Mutating a minibinder against a GCN5-related N-acetyltransferase

The target is a GCN5-related N-acetyltransferase from Acidobacteriota, possibly one domain of a larger modular protein. Its site combines helices with neighbouring strand and loop residues, and a 70-residue minibinder meets it through its second and third helices.

Target sequence: MIGMILETERLILDIWQRADWIELRPIATDVAVMRYITGGVPWSDEKIQSFVNRQIELYGTRGFSRWKLLQKPLHNMIGFCGVGFWRDEMDPEIGWWLARDCWGRGLATEAAIPALRDAFERVRLDRIVSIAMEGNRASLRIMEKLGLTFEDEFESDGFRLLRYAMTREQYVAGRPPAGS

Starting binder: MSEFEELLERVDRANLDEFIELYGELASLARRELDQLSGEEREQYRAVQKRKREFAQRFEERQEERRRRQ

Co-folded model of the target and the binder:
């Protein structure tokens, strides 16, 4: 049975199934989507399958993942949003990908807010980072909207990357009080 | 017949490689034209979504078989 993890006005954030790589494929091979991930190089079918399998494994072992994003009312996939690990990064990392057709509609922010809430409140992570290439202004703006603050920068694969972060204490301090 | 309906019919008849490619086209079109799809087109798309698990499994089995023969 497929479970629904989180729901917003327009979106469902849900756990992955192995077959989902087929629906991720047109997104992970779109040059525009991949610009700030691989420099524009599409993922192979094997890489797409590996990504999906890794989300299933992460959910099973840690209780979180980069959730698949489904658009209401068809529940068609438009990307993913949620928490995983970026390479050697020790801290959990929140991130998002959207199909190009879905950009500019506030959908990434709409997904990221409940994903961040779930990570701090249900999973009880102590600290979350978000990492993006310096030129990926759209993602950096979303990090700022979520309340993450710039921490440092580093180089990877010839790209300059910015790390933003938030602690659970900072998250809690920024919420409306209960009962308000 | 709409482009979406034509794709749906092709997907219904597709072999493994055709399905993977056509499903991607169908999914992309659905994202772009969500508000324009008929109720019937939406139901047919949901039916295809349910079948994707079978085709993904068959693809993985074929890829594993090919690796063993190398």
């Amino acid at each position: 049975m497929i479970g629904m993890i989180l729901e917003t006005e327009r979106l469902i954030l849900d756990i992955w199934q192995r077959a989902d790589w087929i629906e991720l494929r047109p997104i992970a091979t779109d040059v525009a989507v991949m610009r700030y991930i691989t420099g524009g190089v599409p993922w192979s079918d094997e890489k797409i399958q590996s990504f999906v399998n890794r989300q299933i494994e992460l959910y099973g072992t840690r209780g979180f993942s980069r959730w698949k994003l489904l658009q209401k009312p068809l529940h068609n996939m438009i990307g993913f949003c949620g928490v995983g690990f970026w390479r050697d990064e020790m801290d959990p990392e929140i991130g998002w990908w959207l199909a190009r057709d879905c950009w500019g509609r506030g959908l990434a922010t709409e997904a990221a807010i409940p994903a961040l809430r779930d990570a701090f409140e249900r999973v009880r992570l102590d600290r979350i980072v978000s990492i993006a290439m310096e030129g990926n202004r759209a993602s950096l703006r979303i990090m700022e909207k979520l309340g993450l603050t710039f921490e440092d920068e580093f180089e990877s694969d010839g790209f300059r990357l910015l790390r933003y972060a938030m602690t659970r204490e900072q998250y809690v301090a920024g919420r409306p009080p209960a009962g308000s | 017949m709409s482009e979406f309906e034509e794709l749906l019919e092709r997907v219904d008849r597709a072999n493994l490689d055709e399905f993977i490619e056509l499903y991607g086209e169908l999914a992309s079109l659905a994202r772009r034209e969500l508000d324009q799809l008929s109720g019937e087109e939406r139901e047919q798309y949901r039916a295809v979504q349910k079948r994707k698990r079978e085709f993904a499994q068959r693809f993985e089995e074929r890829q594993e078989e090919r690796r063993r023969r190398q």

One side of the site runs from target Arg18 to Pro26, with Asp45, Glu46 and Gln49 nearby. The other includes target Gln71 to Ile78, Ala99 and Asp101. All structures and binding effects here are computed, not measured. Each step mutates the working design, the best binder so far.

1. With R46H and A56L, the interaction is predicted to lose strength against the starting design. In binder helix 3, Arg46 hydrogen-bonds to the backbone of target Pro73, whereas the shorter histidine packs on target Leu74. Leu56 keeps alanine's contacts with target Ala19 and Ile22 but loses Trp21. Either change could be responsible, and neither is kept.

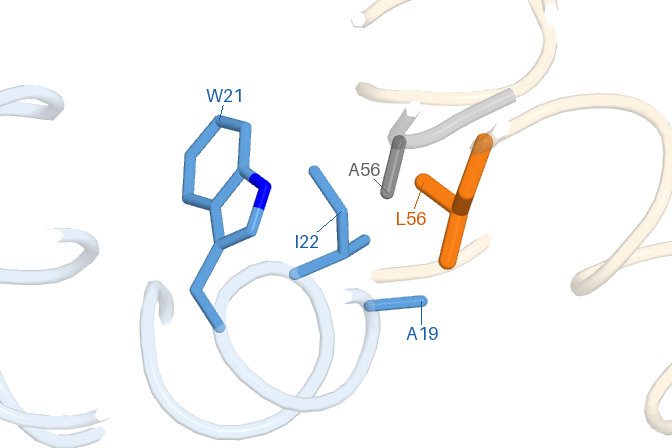
A56L beside target Ala19, Trp21 and Ile22, with the old side chain gray, the new one orange and target residues blue. In every panel, a dashed line is a polar contact in that particular model; the description keeps to bonds found in a majority of the models.

2. The S28R, R53K, E54A variant is predicted to bind better and becomes the working design. The mutated positions explain little: binder residue 28 still only grazes target Asp101, residue 53 still rests on target Ala19, and residue 54 has no steady partner. The gain may lie elsewhere, as binder Glu60 and Gln63 pick up hydrogen bonds to target Trp21 and Gln49, respectively.

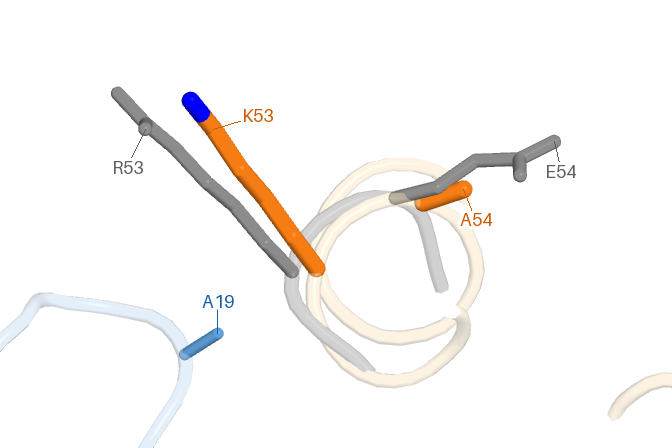
R53K and E54A, shown with target Ala19.

3. Carrying R42F and Q63H, the binder is greatly impaired in predicted binding. In helix 3, Phe42 adds target Pro73 to arginine's contact with Leu74, but His63 loses glutamine's hydrogen bonds to target Glu46 and Gln49. Binder Arg31 also loses its salt bridge to target Asp101. These polar losses plausibly outweigh the extra packing.

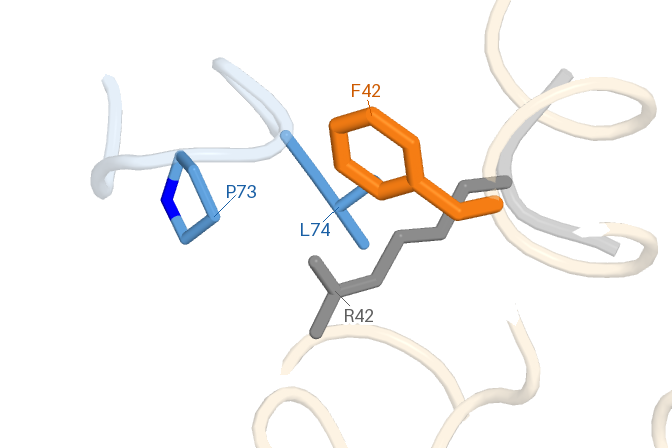
R42F beside target Pro73 and Leu74.

4. The G24Y, R31Y, A56L, R67W variant performs far worse than the working design in the prediction, with no reliable placement on the target. Tyrosine cannot reproduce the salt bridge from binder Arg31, in helix 2, to target Asp101. Added bulk at binder positions 24, 56 and 67, all near the target, may also interfere.

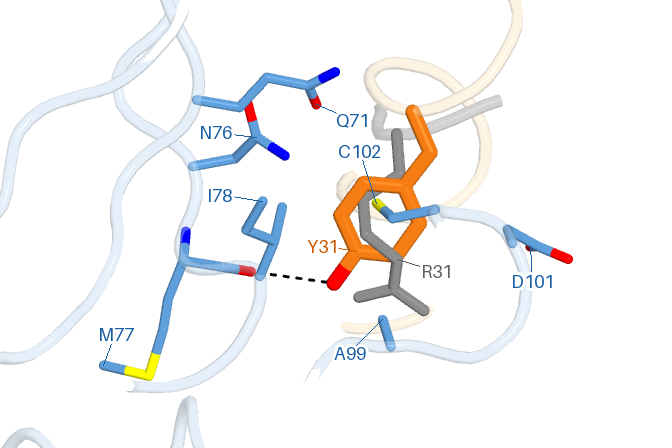
R31Y with target residues including Ile78, Ala99 and Asp101.

5. The computed effect of Y23H, R42I, F55Y and E60D is reduced engagement. Binder residues 23, 42 and 55 keep their partners. Asp60, in helix 3, still pairs with target Arg18 but loses the hydrogen bond to Trp21, perhaps because it is a methylene shorter than glutamate. Binder Gln63 also lets go of target Gln49.

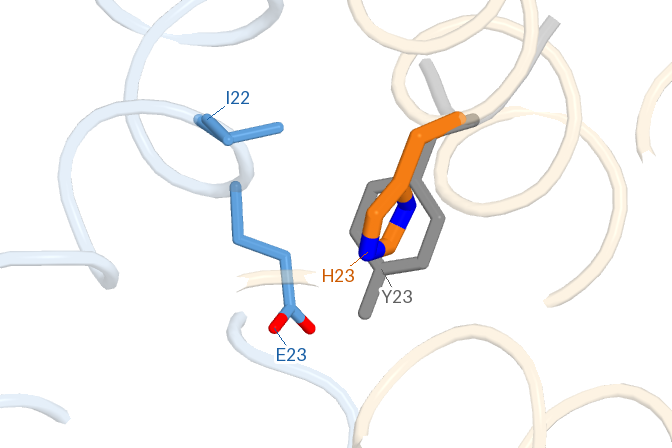
Y23H beside target Ile22 and Glu23.

6. When R28Y, K52E and R67G are applied, binding should weaken sharply, and the model finds no convincing pose. Binder Lys52, in helix 3, forms salt bridges with target Asp20 and Glu23, so a glutamate there would probably be repelled. The replaced arginines only brush the target, though both lie near acidic residues.

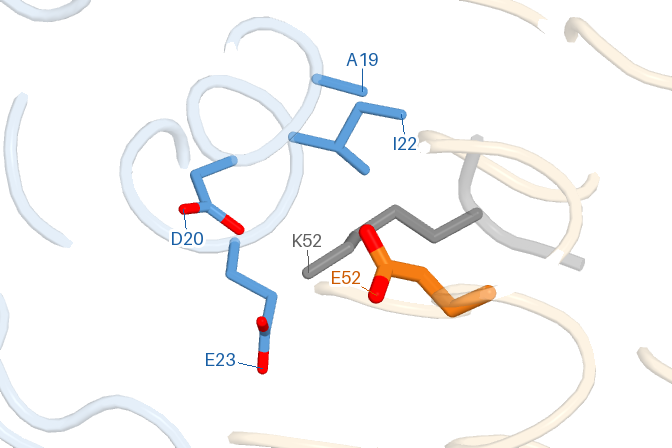
K52E with target Ala19, Asp20, Ile22 and Glu23.

7. With A30S, R31K, L34F and F59L, the predicted interaction loses much of its strength, and the pose becomes uncertain. In binder helix 2, Leu34 fits against target Gln71, Pro73 and Leu74, where a ring may be too bulky, and Lys31 keeps arginine's charge but not its reach. Position 59 gives up the ring that lay against target Trp21. Their effects cannot be separated.

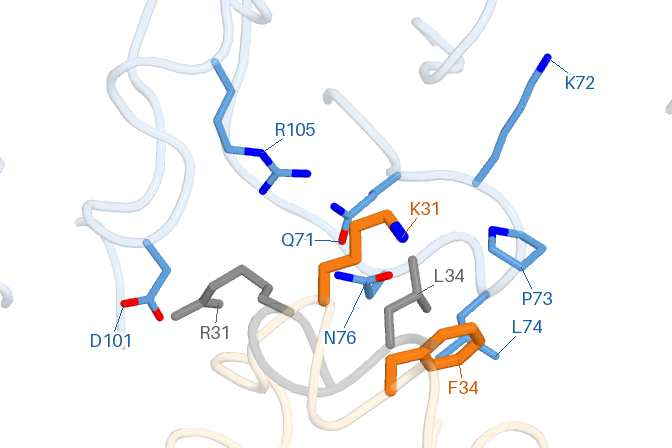
R31K and L34F overlaid on the earlier design's pose, with target residues including Gln71, Pro73, Leu74 and Asp101.

8. The L8A, F59Y variant is expected to bind better, and both mutations are carried forward. Tyr59, in helix 3, keeps the ring against target Trp21 and adds a hydrogen bond to target Asp45, as its hydroxyl allows. Binder Gln49 also gains one to target Glu23. Position 8, in helix 1, has no steady target contact, so the tyrosine is the likelier contributor.

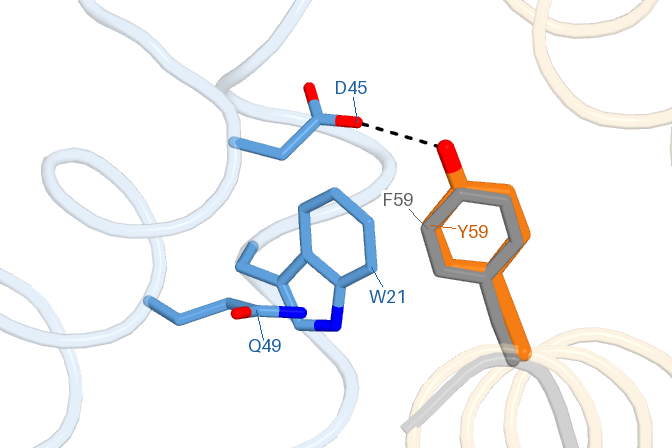
F59Y with target Trp21, Asp45 and Gln49.

9. Carrying I20V and E60Y, the binder is impaired in modelled binding. Tyr60 packs on target Arg18 and Gln49 but gives up glutamate's salt bridge to Arg18 and hydrogen bond to Trp21, apparently a poor trade. In helix 2, the smaller Val20 keeps target Arg25 and exchanges Ile22 for Trp21.

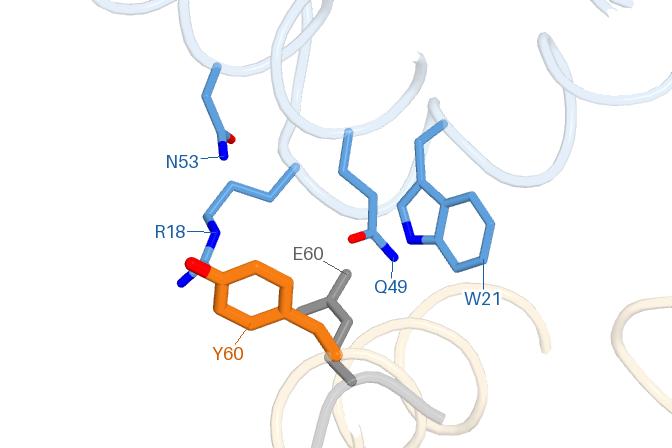
E60Y with target Arg18, Trp21, Gln49 and Asn53.

10. The Y23R, Y45N, R46Q variant is predicted to perform far worse, and it does not dock convincingly. Binder Tyr23, in helix 2, lies on target Ile22 and hydrogen-bonds to Glu23, while binder Tyr45, in helix 3, covers target Leu74 and Asn76. Losing both rings probably matters more than losing Arg46, by now a marginal contact.

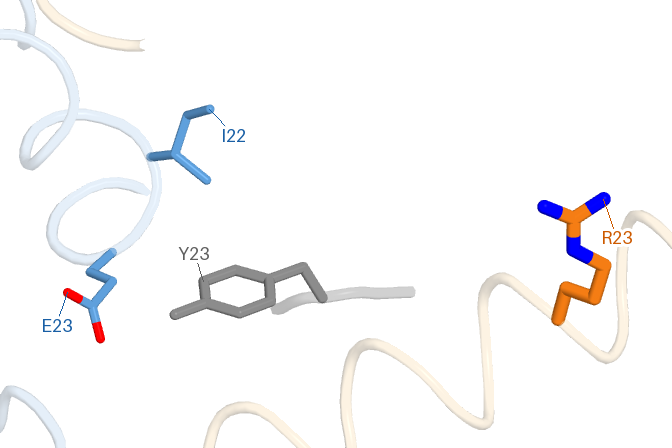
Y23R overlaid on the earlier design's pose, beside target Ile22 and Glu23.

11. The effect of Y45T, K53Y and Y59V is a large drop in predicted engagement, leaving no trustworthy pose. Short, branched side chains are unlikely to reach from binder position 45 to target Leu74, or from 59 to target Trp21 and Asp45. Tyr53 also adds bulk beside target Ala19.

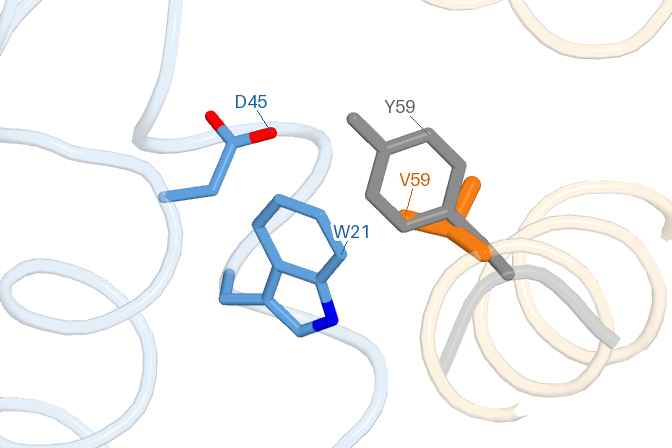
Y59V with target Trp21 and Asp45.

12. With R28E, Y45I and K50S, binding should weaken greatly, and the binder's placement is again unresolved. Isoleucine is hydrophobic but may not span target Leu74 and Asn76 as binder Tyr45 does. Glu28 also brings negative charge near target Asp101, while binder Lys50 has no steady contact to lose.

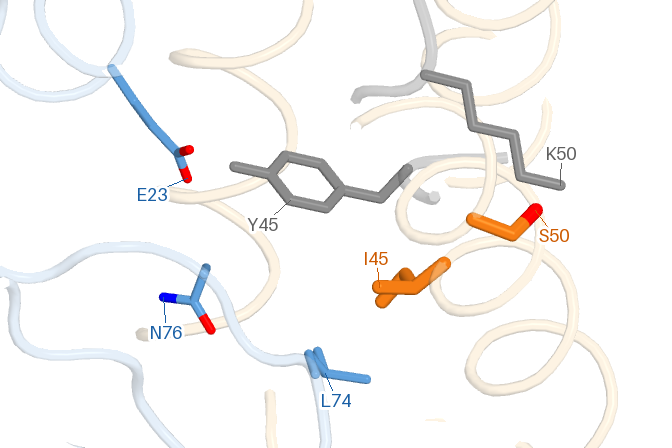
Y45I and K50S, shown with target Glu23, Leu74 and Asn76.

13. With Y23F, R42Y, Q49N and E60N, the computed interaction becomes much weaker, with no dependable pose. Binder Tyr23 and Gln49 both hydrogen-bond to target Glu23; phenylalanine lacks the hydroxyl, and asparagine may fall short. Asn60 has no charge to offer target Arg18, and Tyr42 puts a ring beside target Leu74. The losses may be cumulative.

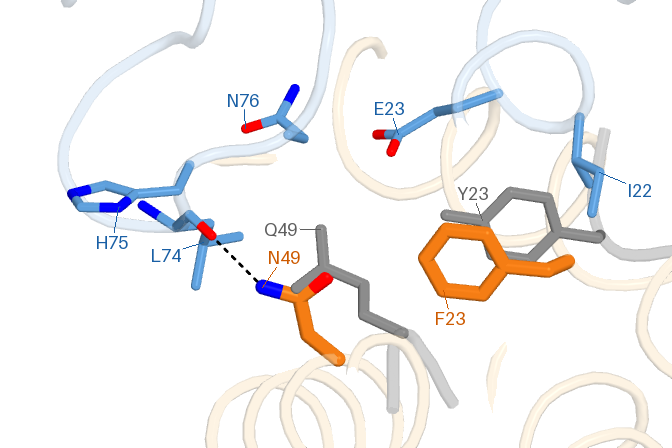
Y23F and Q49N with target residues including Ile22 and Glu23.

14. The E21K, R42L variant is predicted to bind far worse. In helix 2, binder Glu21 forms a salt bridge with target Arg25, whereas lysine, sharing arginine's charge, finds no steady partner. Leu42 still packs on target Leu74, so the charge reversal is the more obvious suspect, although binder Gln49 also loses its bond to target Glu23.

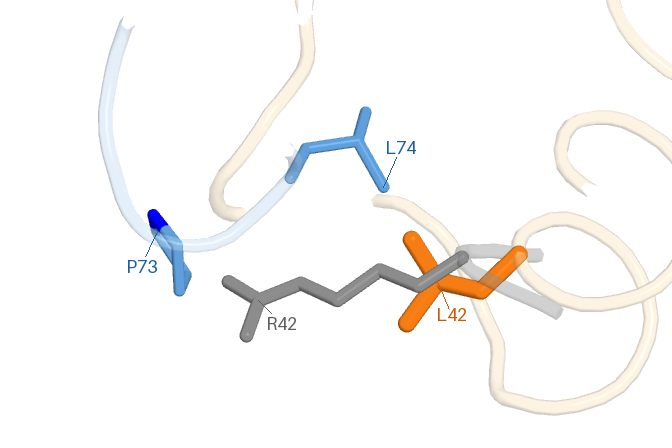
R42L beside target Pro73 and Leu74.

15. Carrying F19W and Y23F, the binder is severely impaired in predicted binding. In helix 2, the larger Trp19 now packs on target Ile22, while Phe23 loses both that contact and tyrosine's hydrogen bond to target Glu23. Binder Glu21 and Gln63 lose their polar links too, suggesting a shift across the interface.

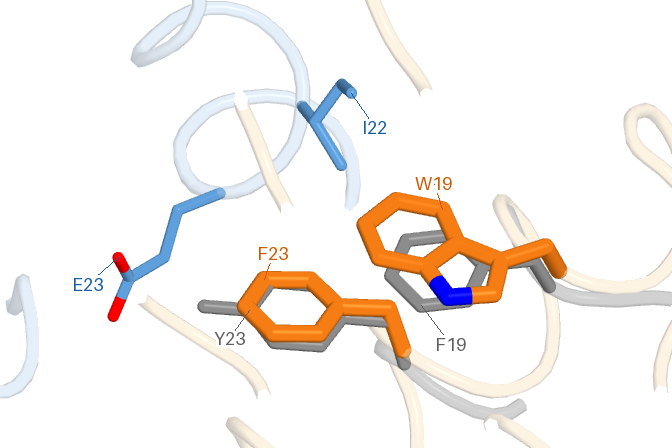
Y23F and F19W beside target Ile22 and Glu23.

16. The R28Q, L34M, R42A, Y45T variant performs far worse in the model, which cannot place it with confidence. Binder Leu34, Arg42 and Tyr45 all pack on target Leu74, so changing them together, mostly to smaller residues, probably uncovers that patch. Gln28 also removes a positive charge near target Asp101.

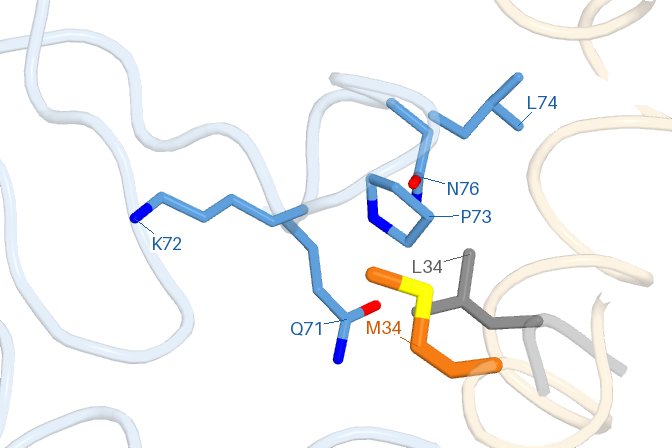
L34M with target Gln71, Lys72, Pro73, Leu74 and Asn76.

17. The predicted effect of E6R, N15S, R46Y and Q57E is improved engagement, and this becomes the working design. Only position 46 touches the target, where tyrosine packs on target Leu74 and arginine had merely grazed it. Binder Tyr45 also takes over from Tyr23 in hydrogen-bonding to target Glu23. The broad ring may help, but His46 also reached Leu74 in step 1, so that contact alone guarantees nothing.

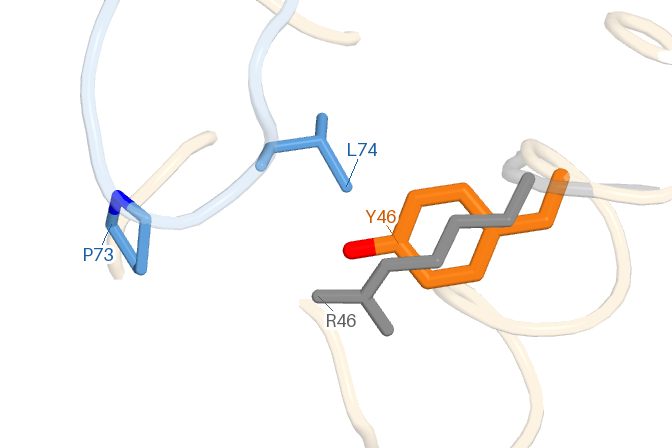
R46Y beside target Pro73 and Leu74.

18. When R31L, R42Q, Q49Y and K53A are applied, binding is expected to weaken greatly. Binder Leu31 keeps the packing on target Ile78 and Ala99 but loses the salt bridge to Asp101. Tyr49 rests on target Glu23 without glutamine's hydrogen bond. Binder positions 42 and 53 keep their partners, so the polar losses are the likelier explanation.

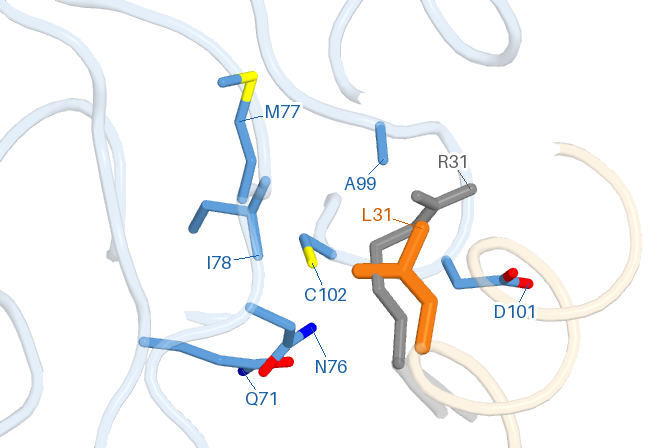
R31L with target residues including Ile78, Ala99 and Asp101.

The best design is that of step 17, which retains the mutations of steps 2 and 8. Its interface is confidently modelled, and it is predicted to bind far better than the start.

Final binder: MSEFERLAERVDRASLDEFIELYGELARLARRELDQLSGEEREQYYAVQKRKKAFAERYEERQEERRRRQ

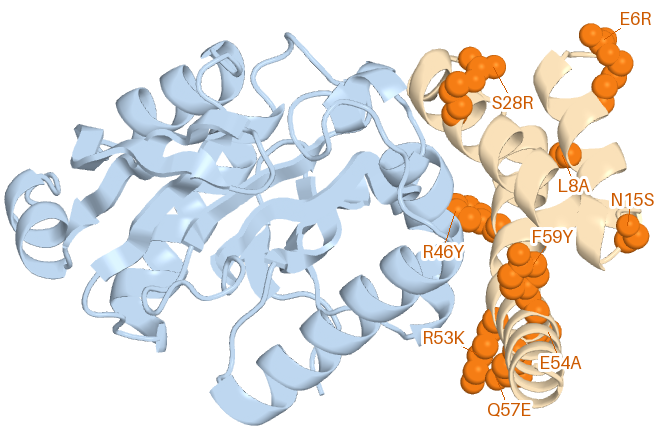
The final complex, with the target pale blue, the binder pale orange and side chains that differ from the start as orange spheres.

Since every step changes several residues, preferences at single positions remain inferences. The predictions favor matched charges: binder Glu21 and Glu60 facing target Arg25 and Arg18, binder Arg31 facing target Asp101, and binder Lys52 facing target Asp20 and Glu23. They also favor long amides at binder 49 and 63, reaching target Glu23 and target Glu46 and Gln49, respectively.

For packing, they favor binder Ile20, Tyr23 and a small Ala56 around target Ile22, and binder Leu34, Arg42, Tyr45 and Tyr46 around target Leu74. Tyrosine also suits binder 59, where it covers target Trp21 and bonds to Asp45. The changes to avoid are reversing or removing the paired charges, shrinking the interface tyrosines, and trading a hydrogen bond or salt bridge for packing alone.